An arginine set in a loop, directly beside a glutamate, was the most distinctive residue of this site on the DUF3291 domain-containing protein from Pseudomonadota. The binder was an 85-residue helical minibinder. Every complex described here was modelled, and every binding outcome was a prediction drawn from those models, not a measurement.

Target sequence: MAILAQFDLVKPKHLKSDPRMDGFYSSTAYVNGLADAHPGFIWREVQDNQQLLDELWGEGYLYTLSLWKSPAALKDFLYKTPHNDFRLRGAEWFLPISKPRVVMWWVDEGHIPTLYEAHQRLQLLWEIGPSREAFDLKSSESAMVLS

Starting binder: QLFDFSQLTEAEQRSFQSMLRSGMSLRAAYAEVVDAALSRLGQRPRRSSSRAAASGLTPEEDEEEFAEFKRVARRLLRRQWQKEQ

Here is the predicted structure of the unmutated complex.
């Protein structure tokens, strides 16, 4: 059975020590707990990979890399739990990124994705748009393919 | 001189998708697919170290061909994804 991998890249507006970021950093444990408790959640990367992240995307980025049972489960978490309140506040904390910053792809059960793998999938999404190999939430819903 | 991607066989298209599914970069998959197709057509591969320079593509032509490949890949993968749904 294939499971959903998801990678989400953000760039904070301010240093972690800046009080304007307090709403984000003080909420991280709560938001992760919502994901951990979600019936569709499988796994989240917790290792500090900041050096590699800096090498791949440049300094100043943060990311989430996680596994979910399905796109429907991920959408339920994102939009139908209290996570949505924090998602809507994103503009307070993060710089806009002109290219897509969220990518999804399918992996086999037992596969644990790496940051290198996520980098390749996001690059693929940027270069040729959504496909079975790299897609976004809009394209995950149906056989109808975004043009 | 640029490769005509309408000449890709279904087998080559499936191989391309498999390369991407395994995590290969788009540029690496492109190079492998073009070399496989050139070999089938009896022509010299572009990436073979022994004869690659004889293929004649300038860096500008290589980028032009890759740009066309990206457009073709988008259509091929969209079609394949629809069939799998």
């Amino acid at each position: 059975m294939a499971i959903l991998a998801q990678f989400d890249l953000v760039k904070p507006k301010h240093l972690k020590s800046d009080p304007r970021m307090d709403g984000f950093y003080s909420s991280t444990a709560y938001v992760n707990g919502l994901a951990d408790a979600h019936p569709g959640f499988i796994w989240r990367e917790v290792q500090d990979n900041q050096q590699l992240l800096d090498e791949l995307w440049g300094e100043g980025y943060l990311y989430t890399l996680s596994l979910w049972k399905s796109p429907a489960a991920l959408k339920d978490f994102l939009y139908k739990t209290p996570h949505n309140d924090f998602r809507l506040r994103g503009a307070e904390w993060f710089l806009p990124i002109s290219k897509p910053r969220v990518v999804m792809w399918w992996v086999d059960e037992g596969h644990i994705p790496t940051l290198y793998e996520a980098h390749q999938r996001l690059q693929l999404l940027w270069e040729i748009g959504p496909s079975r190999e790299a897609f976004d939430l809009k394209s995950s819903e149906s056989a109808m393919v975004l043009s | 001189q640029l490769f005509d991607f309408s000449q890709l066989t279904e087998a080559e298209q499936r191989s391309f998708q498999s390369m991407l599914r395994s995590g290969m970069s788009l540029r690496a998959a492109y190079a492998e697919v073009v070399d496989a197709a050139l070999s089938r057509l009896g022509q010299r591969p572009r990436r073979s170290s022994s004869r690659a320079a004889a293929s004649g593509l300038t860096p500008e032509e290589d980028e032009e061909e890759f740009a066309e490949f990206k457009r073709v890949a988008r259509r091929l993968l969209r079609r394949q994804w629809q069939k799998e749904q």

The arginine, R132, lay in a loop running from P130 through E133, after a helix bearing R121, L124, E127 and I128. From the binder's first helix, L20 rested against target L124 and E133, and R21 formed a salt bridge with E133. L26, in the second helix, met L124 and E127. Along the third, K70 and R74 lay against I128, L77 touched S131, W81 covered the loop, and E84 paired with R132. This design was the first reference, the best so far against which a variant was judged.

## Variant 1: R21M+K70E

Target binding was examined for R21M+K70E, and the prediction was a large loss relative to the reference. Binder R21 had paired with target E133 and made a backbone hydrogen bond to R121. Methionine could not supply that charge, while glutamate at binder position 70 would face the like charge of target E127. The complex could not be modelled reliably, and either replacement may have been responsible.

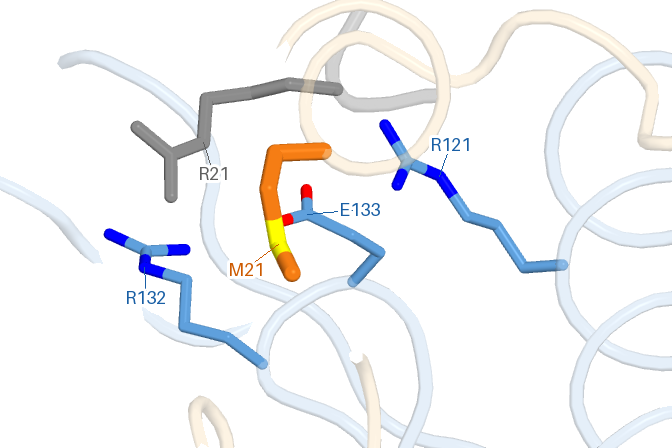
R21M laid onto the earlier pose near target R121, R132 and E133, with the old side chain gray, the new one orange and target residues blue. These views use one predicted model apiece and draw its polar contacts as dashes; a bond that most other predictions lack is treated as absent in the text.

## Variant 2: F66H

In the F66H variant, the predicted interaction was greatly weakened. Binder F66, in the third helix, had only grazed target E127, yet histidine left the binding mode uncertain. So slight a contact did not explain the loss; the phenyl ring may have supported the binder's own packing.

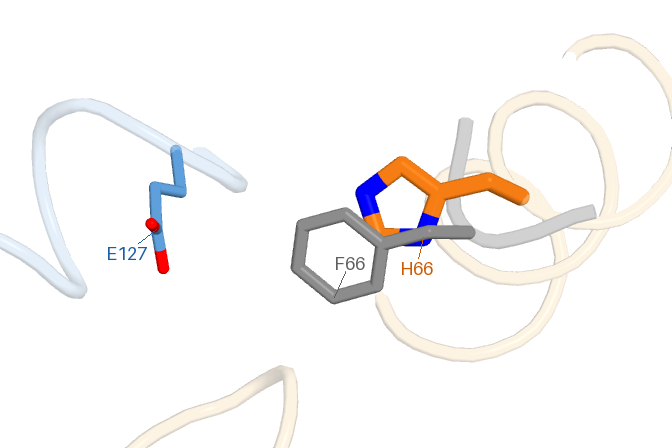
F66H beside target E127.

## Variant 3: Q17H+L26V

For Q17H+L26V, the model indicated severely impaired binding. Binder Q17 had scarcely reached target E133, whereas L26 lay against L124 and E127. Valine is shorter and less suited to a helix, so it may have left that patch uncovered. No dependable arrangement emerged, and a contribution from the histidine could not be excluded.

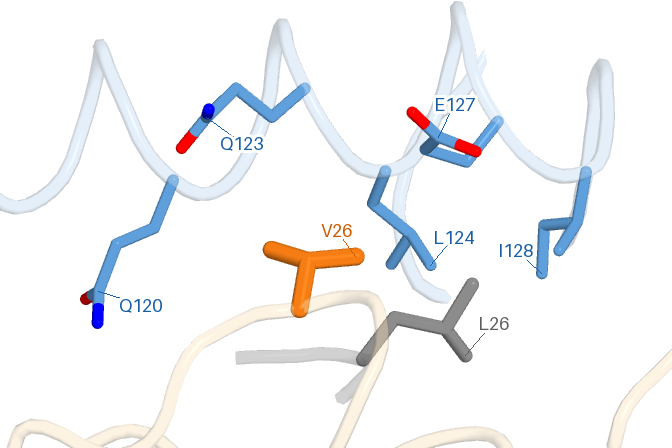
L26V near target L124, E127 and I128.

## Variant 4: Q43G+R44A

The computed result for Q43G+R44A was a gain over the reference. Both positions lay in a binder loop and had no lasting target contact before or after. Elsewhere, binder K70 ceased to touch target E127, which did not account for the improvement. Smaller side chains may have let the loop settle more favorably. Both replacements were carried forward in the new reference.

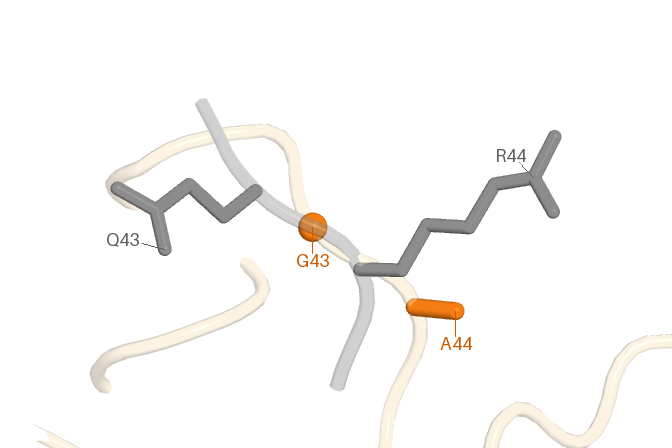
Q43G+R44A, with no target residue close enough to be drawn.

## Variant 5: A73Y+W81Y

With A73Y+W81Y, the modelled interaction was much weaker. In the reference, binder W81 spread across target P130, S131, R132, F135 and A143, while A73 just brushed I128. Tyrosine offered a smaller ring at position 81 and far more bulk at 73. Lost coverage or crowding were both plausible, but the model gave no trustworthy placement from which to judge.

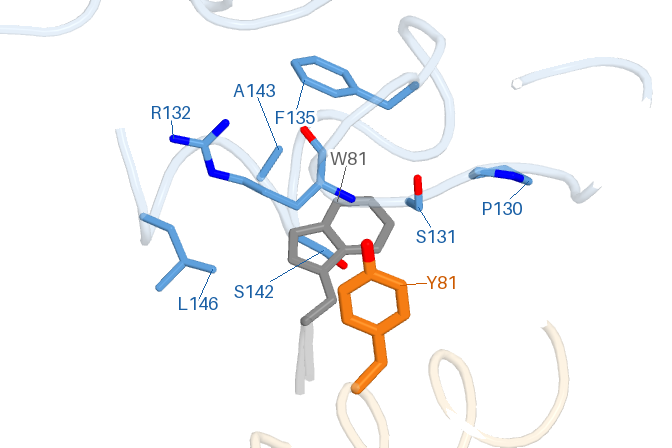
W81Y laid onto the earlier pose near target P130, S131, R132 and F135.

## Variant 6: L20F+L26M

The model reported sharply impaired binding for L20F+L26M. The two binder leucines had shared target L124, with L20 also touching E133 and L26 touching E127. Both replacements were hydrophobic, yet the binder could not be placed with confidence. Shape probably mattered at one or both positions.

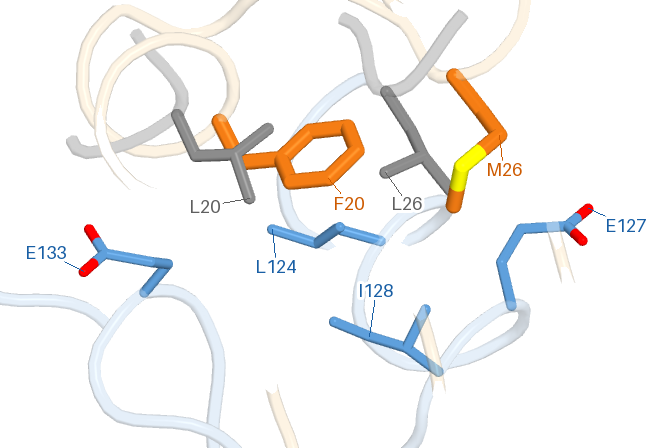
L20F+L26M near target L124, E127, I128 and E133.

## Variant 7: W81T+Q85M

Examination of W81T+Q85M gave a large predicted loss against the reference. Binder T81 abandoned the tryptophan's contacts with target P130, S131, R132 and F135, instead touching A143 and M144 and hydrogen bonding to the M144 backbone. The terminal M85 rested on A143, which glutamine had barely reached. Binder R78 gained contacts with P130 and M144, and K70 regained E127, but L20 lost its backbone hydrogen bond to R121. The scattered gains apparently could not replace a broad aromatic face.

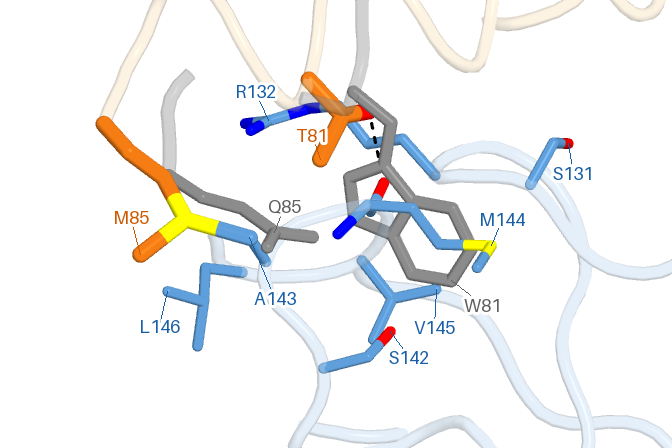
W81T+Q85M near target S131, R132, A143 and M144.

## Variant 8: K70W+Q85L

In the K70W+Q85L variant, the computed interaction was substantially weakened. Binder W70 kept the lysine's contact with target I128 and added packing and a hydrogen bond with E127. L85 reached S131 and R132 as well as A143. The binder shifted, however: R74 gained a salt bridge with E127, but L20 and L26 both left L124, and L77 left S131. The new contacts seemed to come at the expense of the leucine packing.

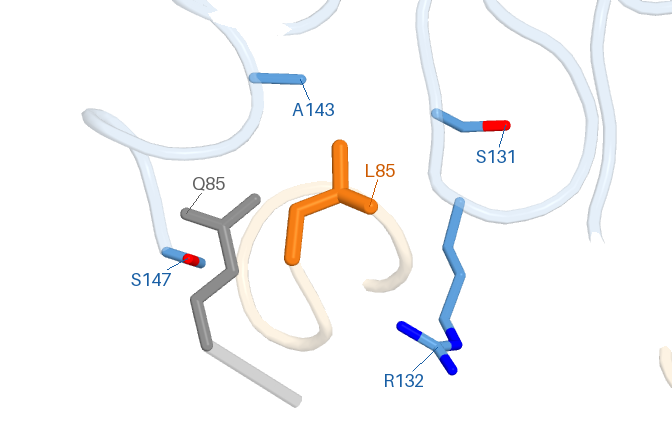
Q85L near target S131, R132 and A143, with the old binder laid onto the new pose.

## Variant 9: L26Y+E84K

Modelling of L26Y+E84K showed heavily impaired binding, with no well-defined complex. Tyrosine put a large ring where binder L26 had fitted against target L124 and E127. Binder E84 made only marginal contact with R132 in this reference, but lysine would bring a like charge toward that arginine. The two effects could not be separated.

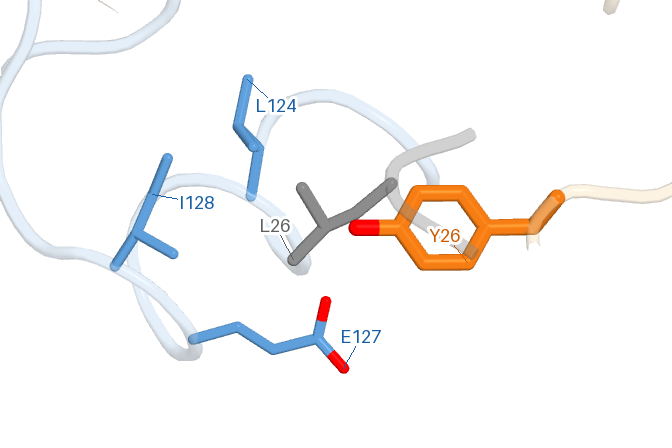
L26Y laid onto the earlier pose near target L124, E127 and I128.

## Variant 10: P45G

For P45G, predicted binding was about level with the reference. Neither proline nor glycine at this binder loop position made a persistent target contact, and the added flexibility appeared to matter little. The replacement was not carried forward.

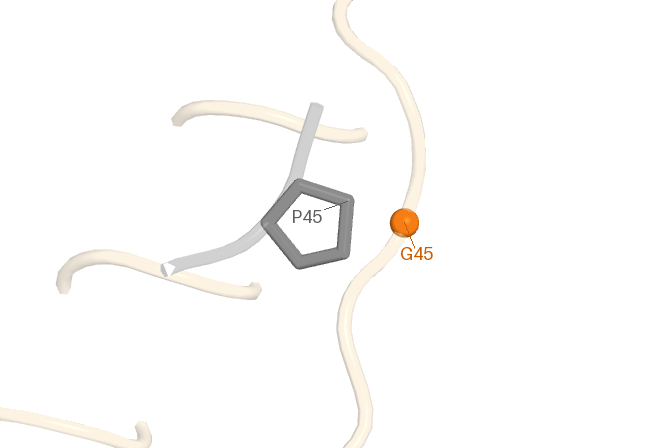
P45G, with the old binder laid onto the new pose and no target residue close enough to be drawn.

## Variant 11: R21K+L77I

The R21K+L77I variant had a greatly weakened interaction in the model. Binder R21 had lain against target R132 and E133, forming a salt bridge with the latter, and L77 had touched S131. Lysine kept the charge but lacked arginine's flat, multiply hydrogen-bonding end, while isoleucine moved a branch closer to the helix backbone. Conservative as both were, together they left the binder's position unresolved.

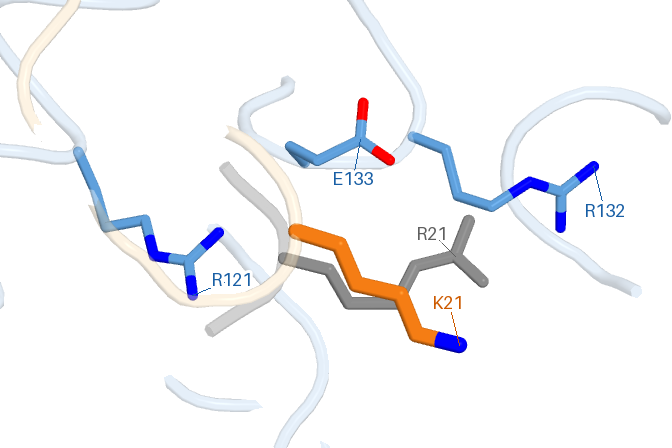
R21K near target R121, R132 and E133.

## Variant 12: L20E

The prediction for L20E was severely impaired binding, without a credible docked arrangement. Binder L20 had lain between target L124 and E133. A carboxylate there would plausibly be shielded from water by the leucine and repelled by the glutamate. As a lone replacement, it showed that this position was sensitive in its own right.

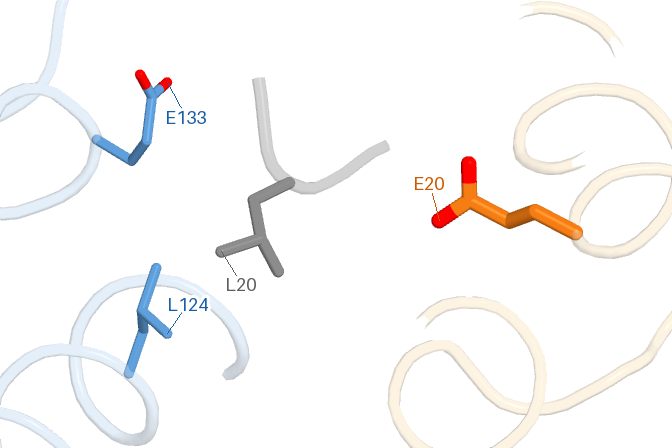
L20E laid onto the earlier pose near target L124 and E133.

## Variant 13: L20D+S25T

Binding of L20D+S25T was computed as a large loss relative to the reference, and the complex was again poorly defined. Aspartate brought the same charge toward target L124 and E133 on a shorter side chain. Binder loop residue S25 had hardly touched target Q120. Given L20E, the aspartate was the likelier cause.

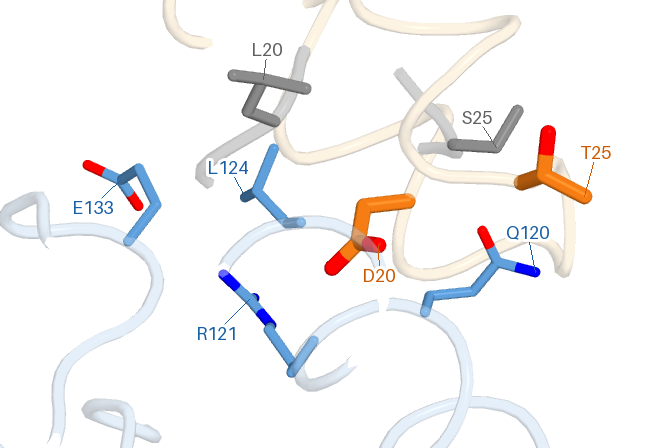
L20D+S25T laid onto the earlier pose near target Q120, R121, L124 and E133.

## Variant 14: G23N

In the G23N variant, the predicted interaction was strengthened. Glycine, in the loop after the binder's first helix, had only skimmed target Q120 and R121. Asparagine lay against E117 and Q120 and hydrogen bonded to R121. Binder L20 lost its backbone bond to R121, and L26 its contact with L124, but the exchange was favorable. A neutral amide probably suited this polar patch of mixed charge, and asparagine tolerates many of the turn conformations that glycine adopts. This variant became the reference.

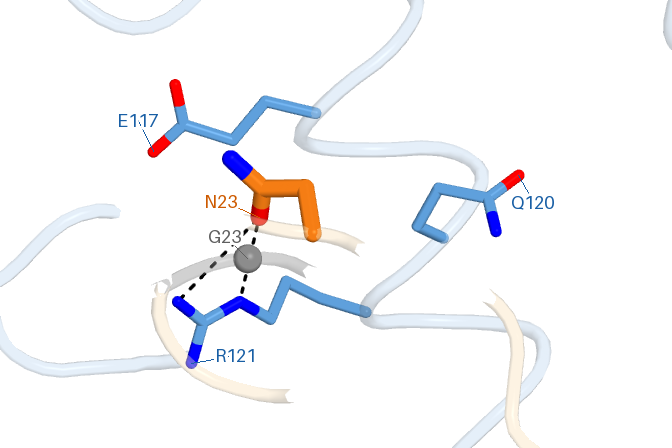
G23N near target E117, Q120 and R121.

## Variant 15: N23G+Q82E

For N23G+Q82E, the model gave strongly impaired binding. Returning to glycine removed the asparagine's contacts with target E117, Q120 and R121, while restoring the bond from binder L20 to R121 and the contact of L26 with L124. In the third helix, E82 touched target M144, which glutamine had not steadily done, and E84 settled against R132. The loss agreed with the benefit of N23, although E82 may have added to it.

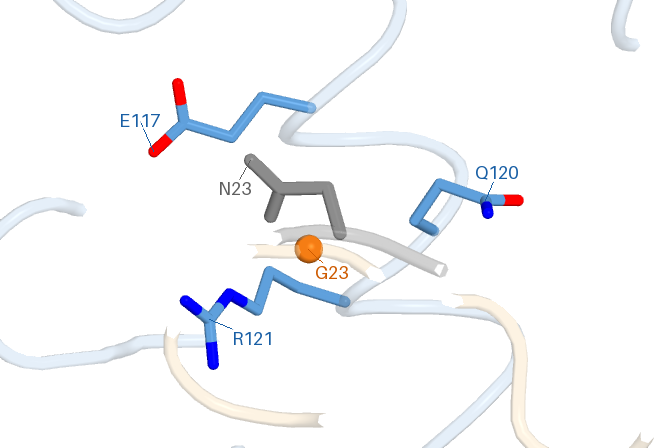
N23G near target E117, Q120 and R121.

## Variant 16: R14A+V72W

Target binding for R14A+V72W came out as a predicted gain over the reference. Neither binder position, in the first and third helices respectively, held a steady target contact before or after, and binder R74 lost its hydrogen bond to the backbone of target I128. The contacts therefore offered no explanation, though better packing within the binder was possible. Both replacements were kept.

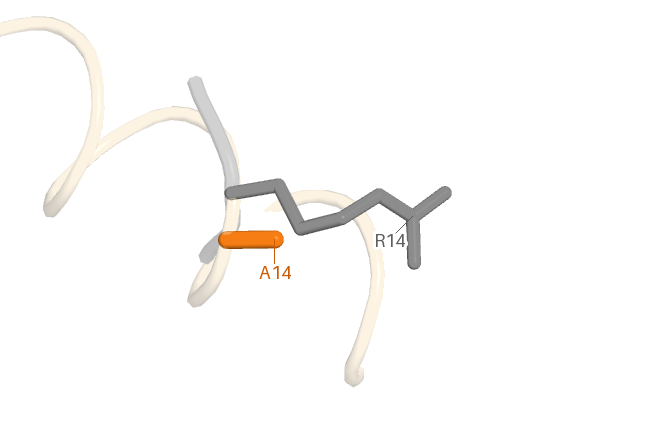
R14A, with no target residue close enough to be drawn.

## The resulting design

The best design overall carried R14A+G23N+Q43G+R44A+V72W. Its predicted binding was far better than that of the start, and its interface was modelled with confidence.

Final binder: QLFDFSQLTEAEQASFQSMLRSNMSLRAAYAEVVDAALSRLGGAPRRSSSRAAASGLTPEEDEEEFAEFKRWARRLLRRQWQKEQ

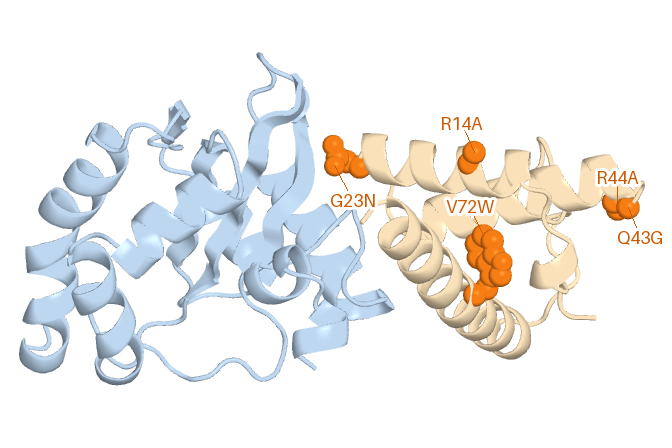
The whole final complex, with the target pale blue, the binder pale orange and side chains that differ from the start as orange spheres.

## Preferences of the site

Along the target helix and the adjoining loop, the predictions favored leucine at binder position 20 against L124 and E133, arginine at 21 pairing with E133, and leucine at 26 beside E127. They favored a small, neutral hydrogen-bonding side chain at 23, where asparagine met E117 and R121 and gave the only gain traceable to one replacement.

From the binder's third helix, the favored arrangement placed the long side chains of K70 and R74 on target I128, L77 on S131 and R78 on M144. The broad ring of W81 covered P130, S131, R132, F135 and S139, and the acidic E84 paired with R132. These preferences, like those at 21 and 26, rested on modelled contacts and, where tested, on paired replacements.

The predictions disfavored acidic residues at binder position 20, histidine in place of F66, and pairs of replacements that shrank W81 or reshaped the contacting leucines. They also disfavored added bulk that gained contacts while shifting the binder off target L124. Apart from N23, the favored replacements lay away from the interface and left its principal side chains in place.